# Reading a Helical Face: A Nanobody on D-aminoacyl-tRNA Deacylase

## The covered surface

The binder covers a mostly helical face of D-aminoacyl-tRNA deacylase from Psychrobacter arcticus, an enzyme that removes D-amino acids wrongly attached to tRNA. The sequence shown may be one domain of it.

Target sequence: MRALIQRVKHASVSVDGHDVGAIEHGVLAYIGLGHDDNLQSAQRMVDKILTYRIFENDDDPAKYGKLDKNVQQVDGGLLLVSQFTLMAKTDKGRRPDFGGAMAPDAAQDLFAQLIAYAKTQHVDVATGQFGADMQVLSVNDGPLNFLLEVP

Starting design, a nanobody numbered sequentially along its chain: QVQLQESGGGLVQAGGSLRLSCAASGQTFNNVAMGWFRQAPGKEREFVALIFFKGDNTYYADSVQGRFTISRDNAETTVYLQMNSLKPEDTAVYYCAAFKLEDPRSDNIDVYWGQGTQVTVSS

Structure prediction before any mutation:
């Protein structure tokens, strides 16, 4: 399972001119599901995203200017967006190969379970719309972008 | 919509056991998971346990791991929380929650709450 995460000032997803999910200060996470991913992969990825220390700690003078806090410690938002293109094989040619991506119906089911798990662990969880033409707006805070992978 | 009814709360001495039940009625076919949360006086609501209906996977908060067991019936309409080795710190209102995918073409998971059941553990 792969994720591209961004620290954001704010982010939102719209479909057909309507907002379907939004956060303020927090993490925008694009999630790609592979063939062998399961609920344990989903749990590991959610836990990694929620505990990844990418926020500054301005409450501790010893920590000024350092990435020390996770999104839960700053009461930040988590915006989860399905992105199968993260599973593309890009090492050969100029045409994306999505053969590593989980089939759409299974991916939708697993992604619903991932979101349910995230909502048990964190209060401010928003989502996009699986399989829709989404417009994603974000203000990257840094910028800070990380590629995460779990087995 | 789904309606949740908790039962099995009460007063118990430390080291004792209780079994909570949560019966789901109405539209249950799109439940992804059900779980238990608790809220002690003056504290925020906290996660206790979760069970997914596909694959029977379970998750527990660290504070209850090894003492509490979540399970479900074969009809996937009732979940149970077996609470063993109870401590005064387990005193709270326990809420059942259902996690539902309302639109199969959406990522939106709605959370539905029961009314809660009081568990009091005396020392």
């Amino acid at each position: 399972m792969r994720a591209l995460i961004q620290r954001v000032k704010h982010a939102s997803v719209s479909v057909d001119g309507h907002d379907v999910g939004a956060i303020e200060h927090g993490v925008l996470a694009y999630i790609g599901l592979g063939h062998d991913d399961n609920l344990q992969s989903a749990q590991r990825m959610v836990d990694k995203i929620l505990t990844y220390r990418i926020f500054e700690n301005d409450d501790d003078p010893a920590k000024y200017g350092k990435l020390d806090k996770n999104v839960q410690q700053v009461d930040g938002g988590l915006l989860l967006v399905s992105q199968f293109t993260l599973m593309a094989k890009t090492d050969k040619g100029r045409r994306p190969d999505f053969g590593g991506a989980m089939a759409p119906d299974a991916a939708q089911d697993l992604f619903a379970q991932l979101i349910a798990y995230a909502k048990t662990q964190h209060v401010d969880v928003a989502t996009g719309q699986f399989g829709a033409d989404m417009q994603v707006l974000s203000v990257n805070d840094g910028p800070l972008n990380f590629l995460l992978e779990v087995p | 919509q789904v309606q949740l009814q908790e039962s099995g709360g009460g007063l118990v001495q430390a080291g004792g056991s209780l079994r909570l039940s949560c019966a789901a009625s109405g539209q249950t076919f799109n439940n992804v998971a059900m779980g238990w949360f608790r809220q002690a006086p003056g504290k925020e609501r906290e996660f206790v346990a979760l069970i997914f209906f596909k694959g029977d996977n379970t998750y527990y908060a660290d504070s209850v791991q090894g003492r509490f067991t979540i399970s479900r019936d074969n009809a996937e309409t009732t979940v149970y929380l077996q609470m063993n080795s109870l401590k005064p710190e387990d005193t709270a209102v326990y809420y059942c929650a259902a996690f539902k995918l309302e639109d199969p073409r959406s990522d939106n998971i709605d959370v539905y709450w029961g009314q809660g059941t009081q568990v009091t553990v005396s020392s």

One target helix, running from Q108 to Q121, forms the center of the site. L39, Q40 and Q43 lie on a second helix to one side, and T127, G128 and F130 lie at the other edge. The surface mixes greasy patches (L39, F111, A112, I115, A116) with polar and charged residues (D109, K119, T120).

In the starting design, the binder's CDR2 reaches L39, D109 and Y117, while its CDR3 runs from K119 to F130. V32 in CDR1 touches Q113, and framework residues F37 and F47 touch T120.

No laboratory measurements were used: structures and binding effects alike are computational predictions. Each candidate changes the working design, which at first is the starting design. A candidate either replaces it or is dropped.

## CDR2 and CDR3 over A116 and T120

Q: L50, in the binder's CDR2, rests against the target's T120. What does L50R do?

A: The candidate is predicted to bind much worse, so the working design stays. R50 has no reliably modelled position. A likely reason is that a charged side chain replaces a greasy one in a packed spot.

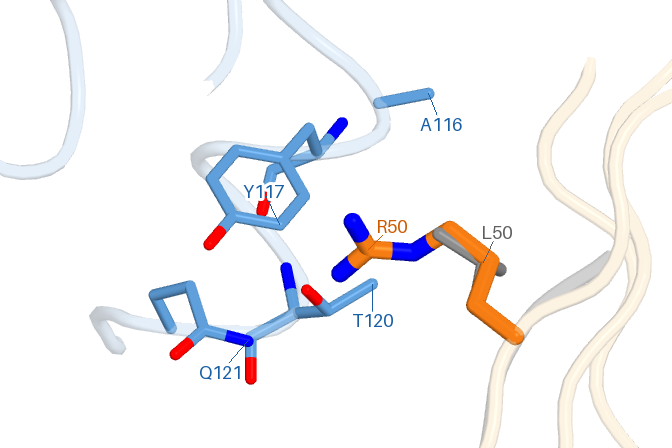
Close-up of L50R laid onto the earlier design's pose, with the old side chain gray, the new one orange and target residues A116, Y117, T120 and Q121 blue. Only one of the repeated predictions is pictured each time, with dashes for its possible hydrogen bonds; only those that persist from model to model count as bonds in the text.

Q: F99, in the binder's CDR3, packs against the target's A116, K119 and T120. What does F99L do?

A: It is predicted to diminish binding strongly, and the change is dropped. The model finds no dependable placement for L99. Leucine is smaller than phenylalanine, so it may fill this spot less well in the present design.

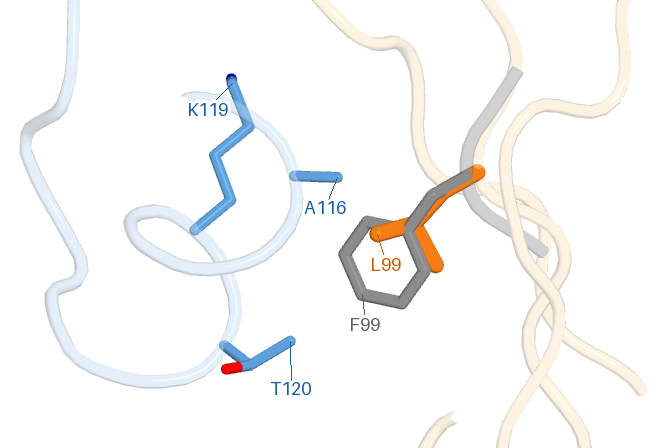
Close-up of F99L, with target residues A116, K119 and T120.

Q: Two binder changes come together: F52S in CDR2 and N108Y in CDR3. F52 packs against the target's L39, Q113, A116 and Y117, while N108 has only a faint contact with T127. What is the combined effect?

A: Predicted binding is much worse, and the working design is unchanged. Neither new residue is placed with confidence. Serine is small and polar, so losing the large ring of F52 may matter, but the pair does not separate the two effects.

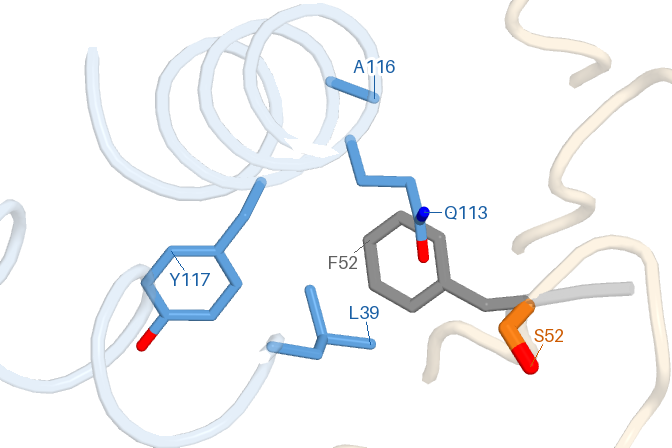
Close-up of F52S laid onto the earlier design's pose, with target residues L39, Q113, A116 and Y117.

## The D109 contact and the F130 edge

Q: The next candidate joins K54I in the binder's CDR2 to D107V in its CDR3. K54 forms a salt bridge with the target's D109. D107 packs among F111, I115, T127, G128, Q129 and F130, and its side chain hydrogen-bonds to the backbone of F130. How does the pair fare?

A: It is predicted to bind worse, and is not adopted. I54 keeps just a slight contact with Q113, and V107 touches only F111, A112 and F130. Isoleucine has no charge to pair with D109, which may contribute, though the share of each change is unknown.

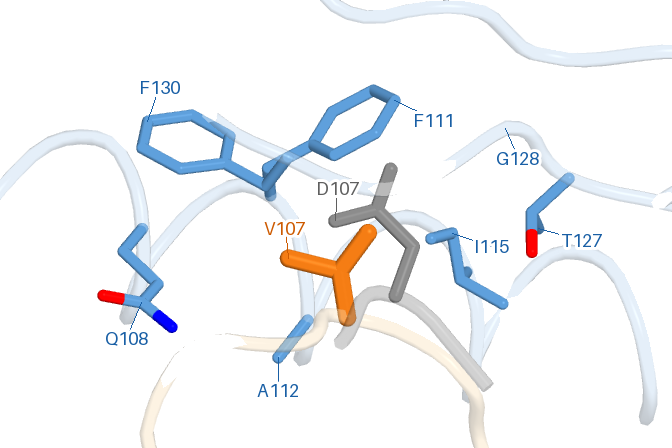
Close-up of D107V, with target residues Q108, F111, A112, I115, T127, G128 and F130.

Q: F99Y and R105L both fall in the binder's CDR3. F99 still packs against the target's A116, K119 and T120, and R105 lies loosely near Q108, Q129 and F130. What happens?

A: The candidate is predicted to bind much worse and is set aside. Neither Y99 nor L105 has a trustworthy modelled position. Tyrosine adds a polar hydroxyl to the ring, which may not suit this packed spot, but R105L could equally be responsible.

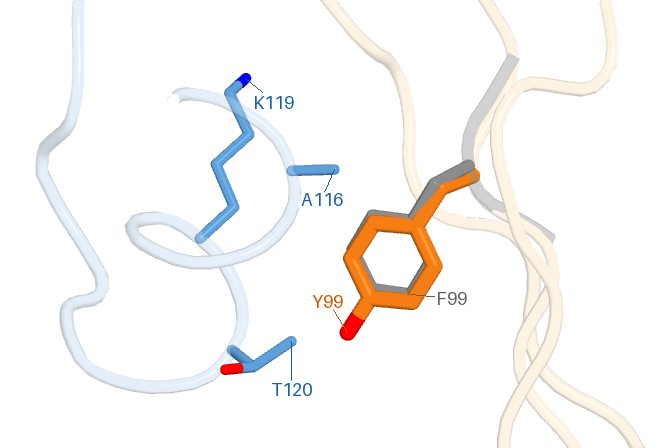
Close-up of F99Y, with target residues A116, K119 and T120.

Q: Now K54S is paired with D107M. As before, K54 holds the target's D109 through a salt bridge, and D107 has its broad contacts and side-chain hydrogen bond at the F130 edge. Does this pair behave like K54I with D107V?

A: Not quite: predicted binding is essentially unchanged, and the working design stays. S54 has only a weak contact with Q113. M107 packs on Q108, F111, A112, I115 and F130, and its backbone hydrogen-bonds to T127, while the backbone of R105 gains a bond with that of F130. Methionine's long, greasy side chain may offset the lost salt bridge.

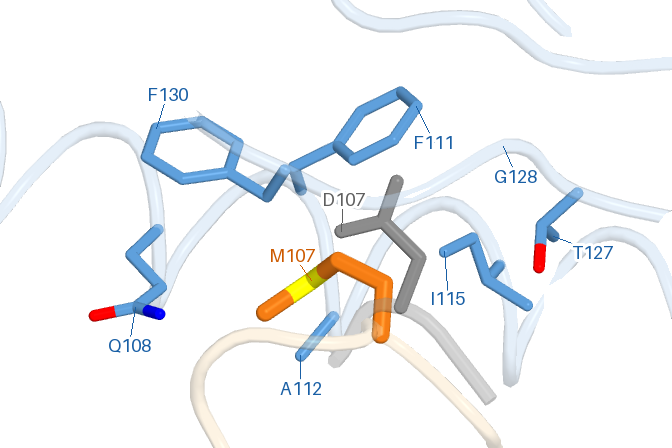
Close-up of D107M, with target residues Q108, F111, A112, I115, T127, G128 and F130.

Q: D107V returns, this time with R105G and with K54 left in place. In the working design, R105 is only loosely near the target's Q108, Q129 and F130, and D107 has the contacts already described. What is the result?

A: The pair is predicted to boost binding greatly, and it becomes the working design. V107 packs on Q108, F111, A112, I115 and F130. The backbone of G105 now bonds to Q108, replacing the bond from P104, while I109 loses its contact with A112. A greasy valine plausibly suits F111, A112 and I115, but the gain belongs to the pair.

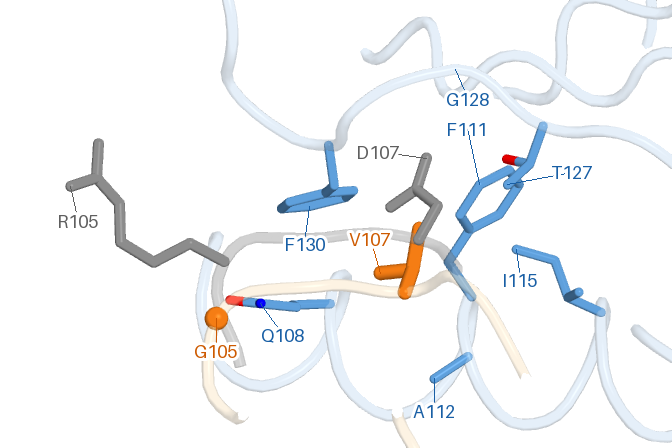
Close-up of D107V and R105G, with target residues Q108, F111, A112, I115, T127, G128 and F130.

Q: With G105 and V107 in place, K54R and V107H are tried together. K54 pairs with the target's D109, and V107 packs on Q108, F111, A112, I115 and F130. Can both positions take these residues?

A: This candidate is predicted to bind much worse, so V107 and K54 remain. R54 keeps the salt bridge and also packs on D109. H107 touches F111, A112, I115, Q129 and F130, while I109 loses A116. Histidine is more polar than valine and may suit the greasy residues less, but the surviving contacts do not explain so large a drop.

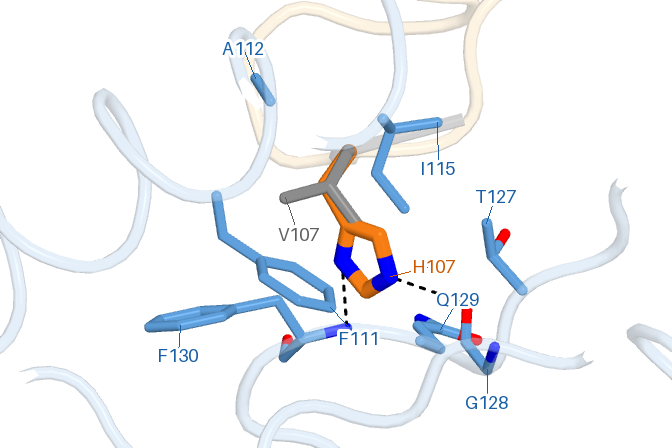
Close-up of V107H, with target residues F111, A112, I115, T127, G128, Q129 and F130.

## Aromatic anchors and the CDR3 turn

Q: F52, in the binder's CDR2, now packs on the target's L39, Q113 and Y117. Is F52L, a greasy replacement, tolerated?

A: Predicted binding becomes much worse, and F52 is kept. L52 has no confident placement. Since this change stands alone, it suggests that greasiness is not enough and that the aromatic ring matters.

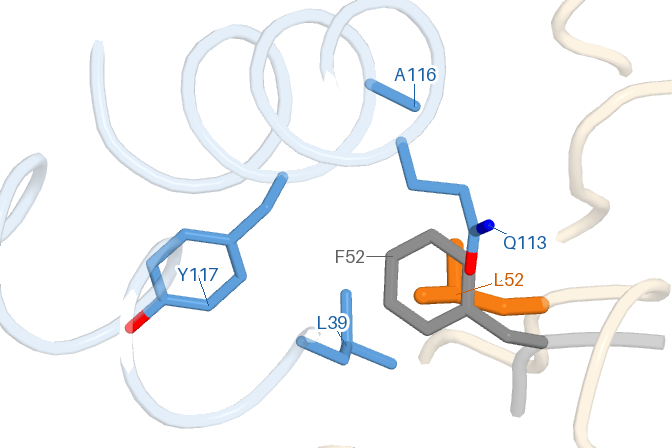
Close-up of F52L, with target residues L39, Q113, A116 and Y117.

Q: F99Y comes back with a new partner, N108L, also in CDR3. F99 packs on the target's A116, K119 and T120, and N108 packs on T127. What does the pair do?

A: It is predicted to diminish binding severely, and the working design holds. Neither new side chain is modelled reliably. The added hydroxyl of Y99 is again a possible cause, but N108L cannot be cleared.

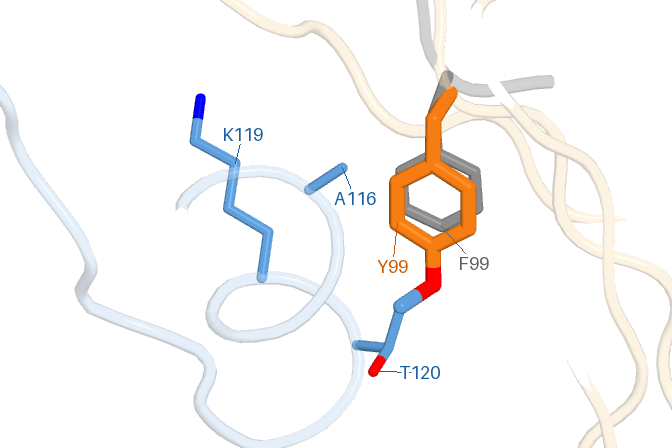
Close-up of F99Y, with target residues A116, K119 and T120.

Q: S106, in the binder's CDR3, has a marginal contact with the target's Q108. What does S106V do?

A: Despite that marginal contact, the candidate is predicted to bind much worse, and S106 stays. V106 lies weakly near Q108 and Q129. These contacts do not explain the result.

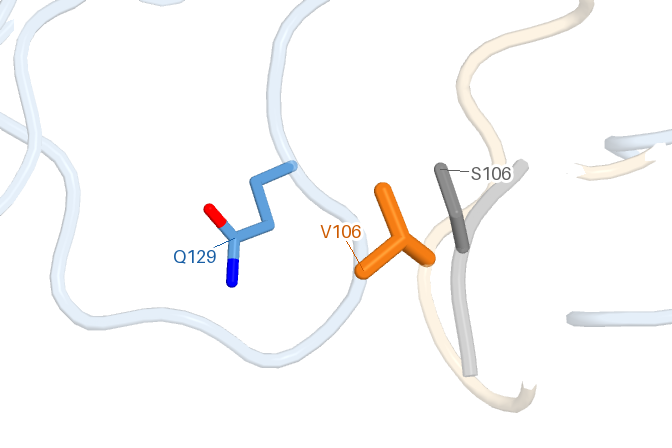
Close-up of S106V, with target residue Q129.

Q: F99 still packs against the target's A116, K119 and T120. What follows from F99V alone?

A: Binding is predicted to be much worse, and the change is rejected. The position of V99 is not modelled with confidence. Valine is much smaller than phenylalanine, so the spot may be left underfilled.

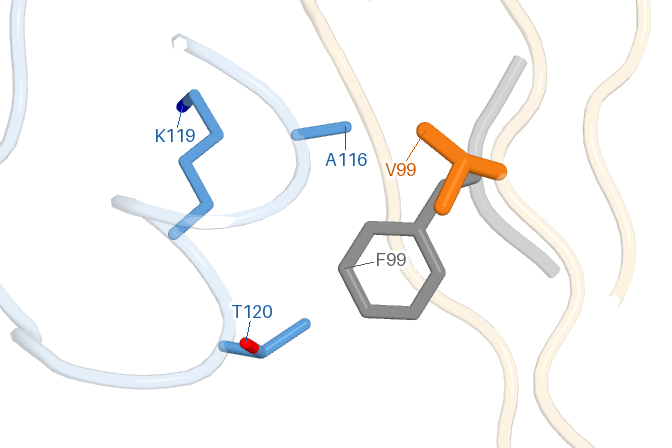
Close-up of F99V, with target residues A116, K119 and T120.

## Where CDR2 and CDR3 meet the central helix

Q: F99L is tried again, now with V111I and in the design that carries G105 and V107. F99 packs on the target's A116, K119 and T120, and V111, also in CDR3, only grazes K119. Does the new setting matter?

A: This candidate is predicted to bind better and becomes the working design. L99 packs on A116 and T120, I111 packs on K119, and F52 regains A116. The larger isoleucine may make up for the smaller leucine. F99L failed alone in the starting design, so it earns no separate credit.

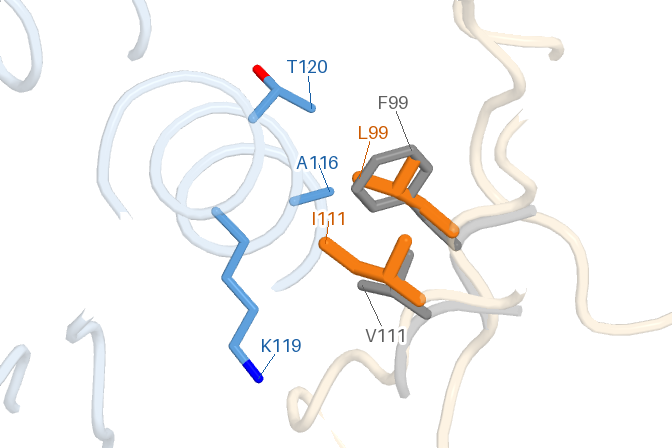
Close-up of F99L and V111I, with target residues A116, K119 and T120.

Q: F52M and K54N both alter the binder's CDR2. F52 packs on the target's L39, Q113, A116 and Y117, and K54 forms its salt bridge with D109. What is the outcome?

A: Predicted binding falls sharply, and both original residues stay. Neither replacement has a dependable position. Methionine lacks a ring and asparagine lacks a charge; either loss could contribute.

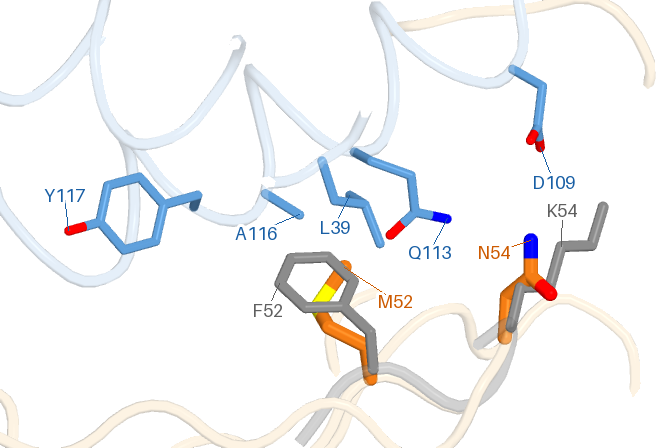
Close-up of F52M and K54N, with target residues L39, D109, Q113, A116 and Y117.

Q: L50M in CDR2 is joined by I109V in CDR3. L50 packs on the target's Y117 and T120. I109 packs on I115, A116 and K119, and its backbone hydrogen-bonds to K119. How do these mild-looking changes fare?

A: The pair is predicted to bind much worse and is dropped. M50 keeps T120 but loses Y117. V109 keeps I115, A116 and the backbone bond, but no longer packs on K119. These small losses do not account for the size of the drop.

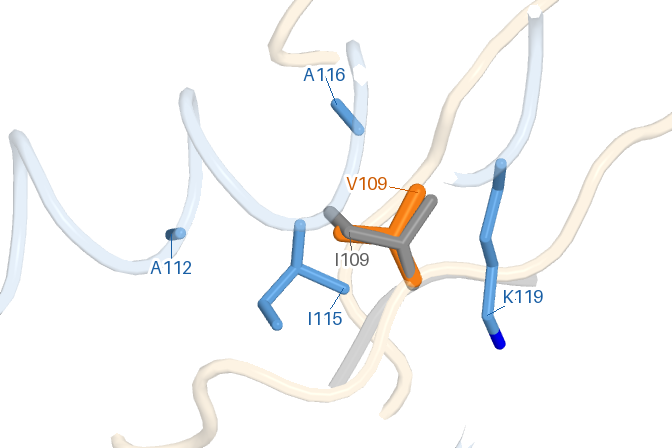
Close-up of I109V, with target residues A112, I115, A116 and K119.

Q: What does I109V do by itself, starting from the same contacts with I115, A116 and K119?

A: Predicted binding is about the same, and the working design keeps I109. V109 has the same contacts as in the pair, including the backbone bond to K119. Valine is also greasy, which may be why it is tolerated. The comparison points to L50M, alone or combined with I109V, as the source of the earlier drop.

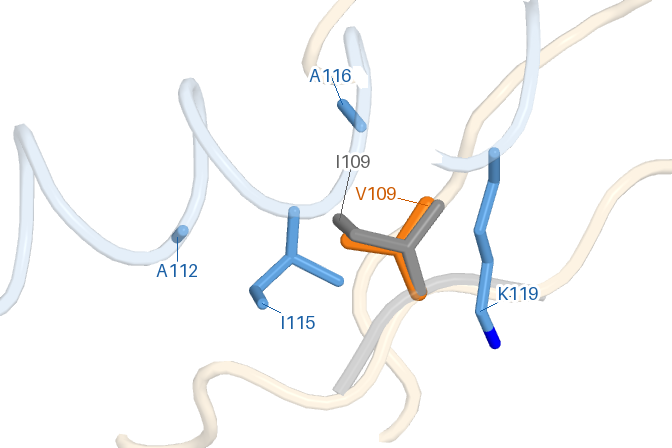
Close-up of I109V, with target residues A112, I115, A116 and K119.

## CDR2 beside L39 and Q40

Q: F52Q and N57I are made together in the binder's CDR2. F52 packs on the target's L39, Q113, A116 and Y117, while N57 packs on L39 and hydrogen-bonds with Q40. What is their effect?

A: The candidate is predicted to bind much worse, leaving the working design as it was. Neither Q52 nor I57 is placed reliably. Glutamine is polar and has no ring, a likely handicap at 52, but the effect of N57I remains unknown.

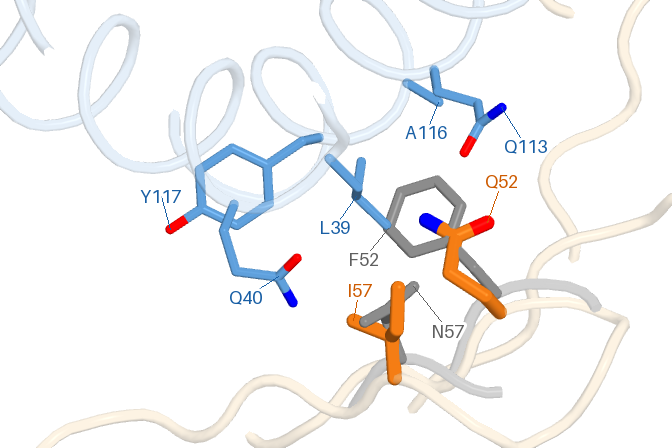
Close-up of F52Q and N57I, with target residues L39, Q40, Q113, A116 and Y117.

Q: D56, also in CDR2, has no steady contact with the target. Can D56G matter?

A: Yes: it is predicted to bind better, and it joins the working design. G56 also makes no steady contact, and N57 even loses its hydrogen bond to Q40. The contacts do not explain this gain.

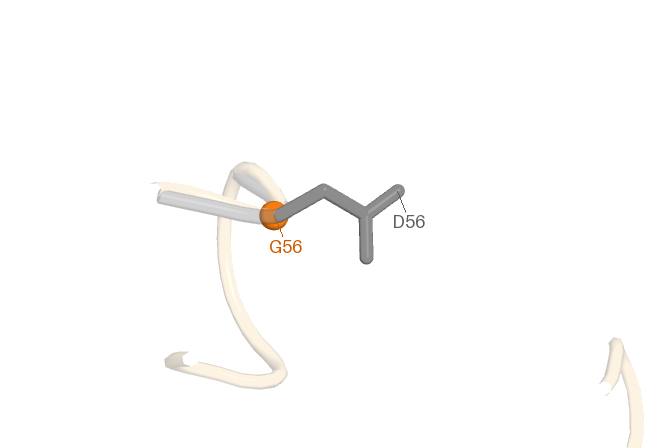
Close-up of D56G, where no target residue is close enough to be drawn.

## The finished interface

The overall best is this last working design, which carries D56G, F99L, R105G, D107V and V111I. It is predicted to bind much better than the starting design, and its modelled interface is confident.

Final design: QVQLQESGGGLVQAGGSLRLSCAASGQTFNNVAMGWFRQAPGKEREFVALIFFKGGNTYYADSVQGRFTISRDNAETTVYLQMNSLKPEDTAVYYCAALKLEDPGSVNIDIYWGQGTQVTVSS

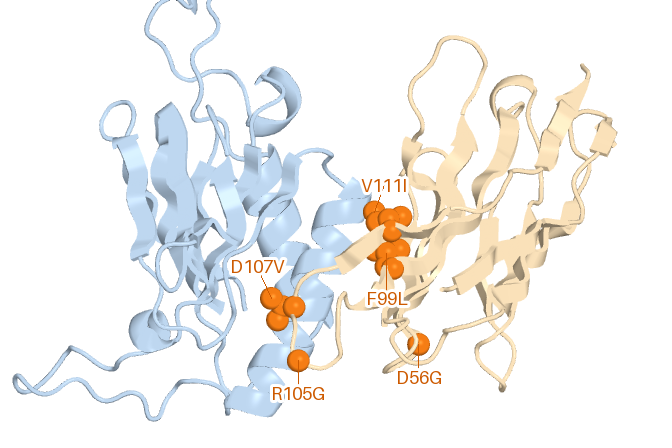
The whole final complex, with the target pale blue, the binder pale orange and the side chains that differ from the start shown as orange spheres.

## What this target wants from a binder

The predictions favor an aromatic anchor at binder position 52, set among the target's L39, Q113, A116 and Y117. Leucine fails there alone, and serine, methionine and glutamine fail in pairs. At position 50, near Y117 and T120, they favor leucine; arginine fails alone, and methionine is the likely culprit in its pair.

Facing D109, lysine at 54 is the safe choice. Losing its charge accompanies worse binding in two pairs but no change beside M107, and arginine is untested alone.

Around A116, K119 and T120, position 99 needs a greasy side chain suited to its surroundings: phenylalanine in the earlier designs, or leucine alongside I111 in the later one. Valine fails alone, and tyrosine fails in both of its pairs. Position 109 accepts isoleucine or valine.

Toward F111, A112 and F130, valine at 107 works well with glycine at 105, though their shares are unresolved. Histidine at 107 is doubtful, having been tried only with K54R. S106 is best left alone, and glycine is favored at 56, both for reasons the contacts do not show. Changes at 57 and 108 appear only in failed pairs, so those positions remain open questions.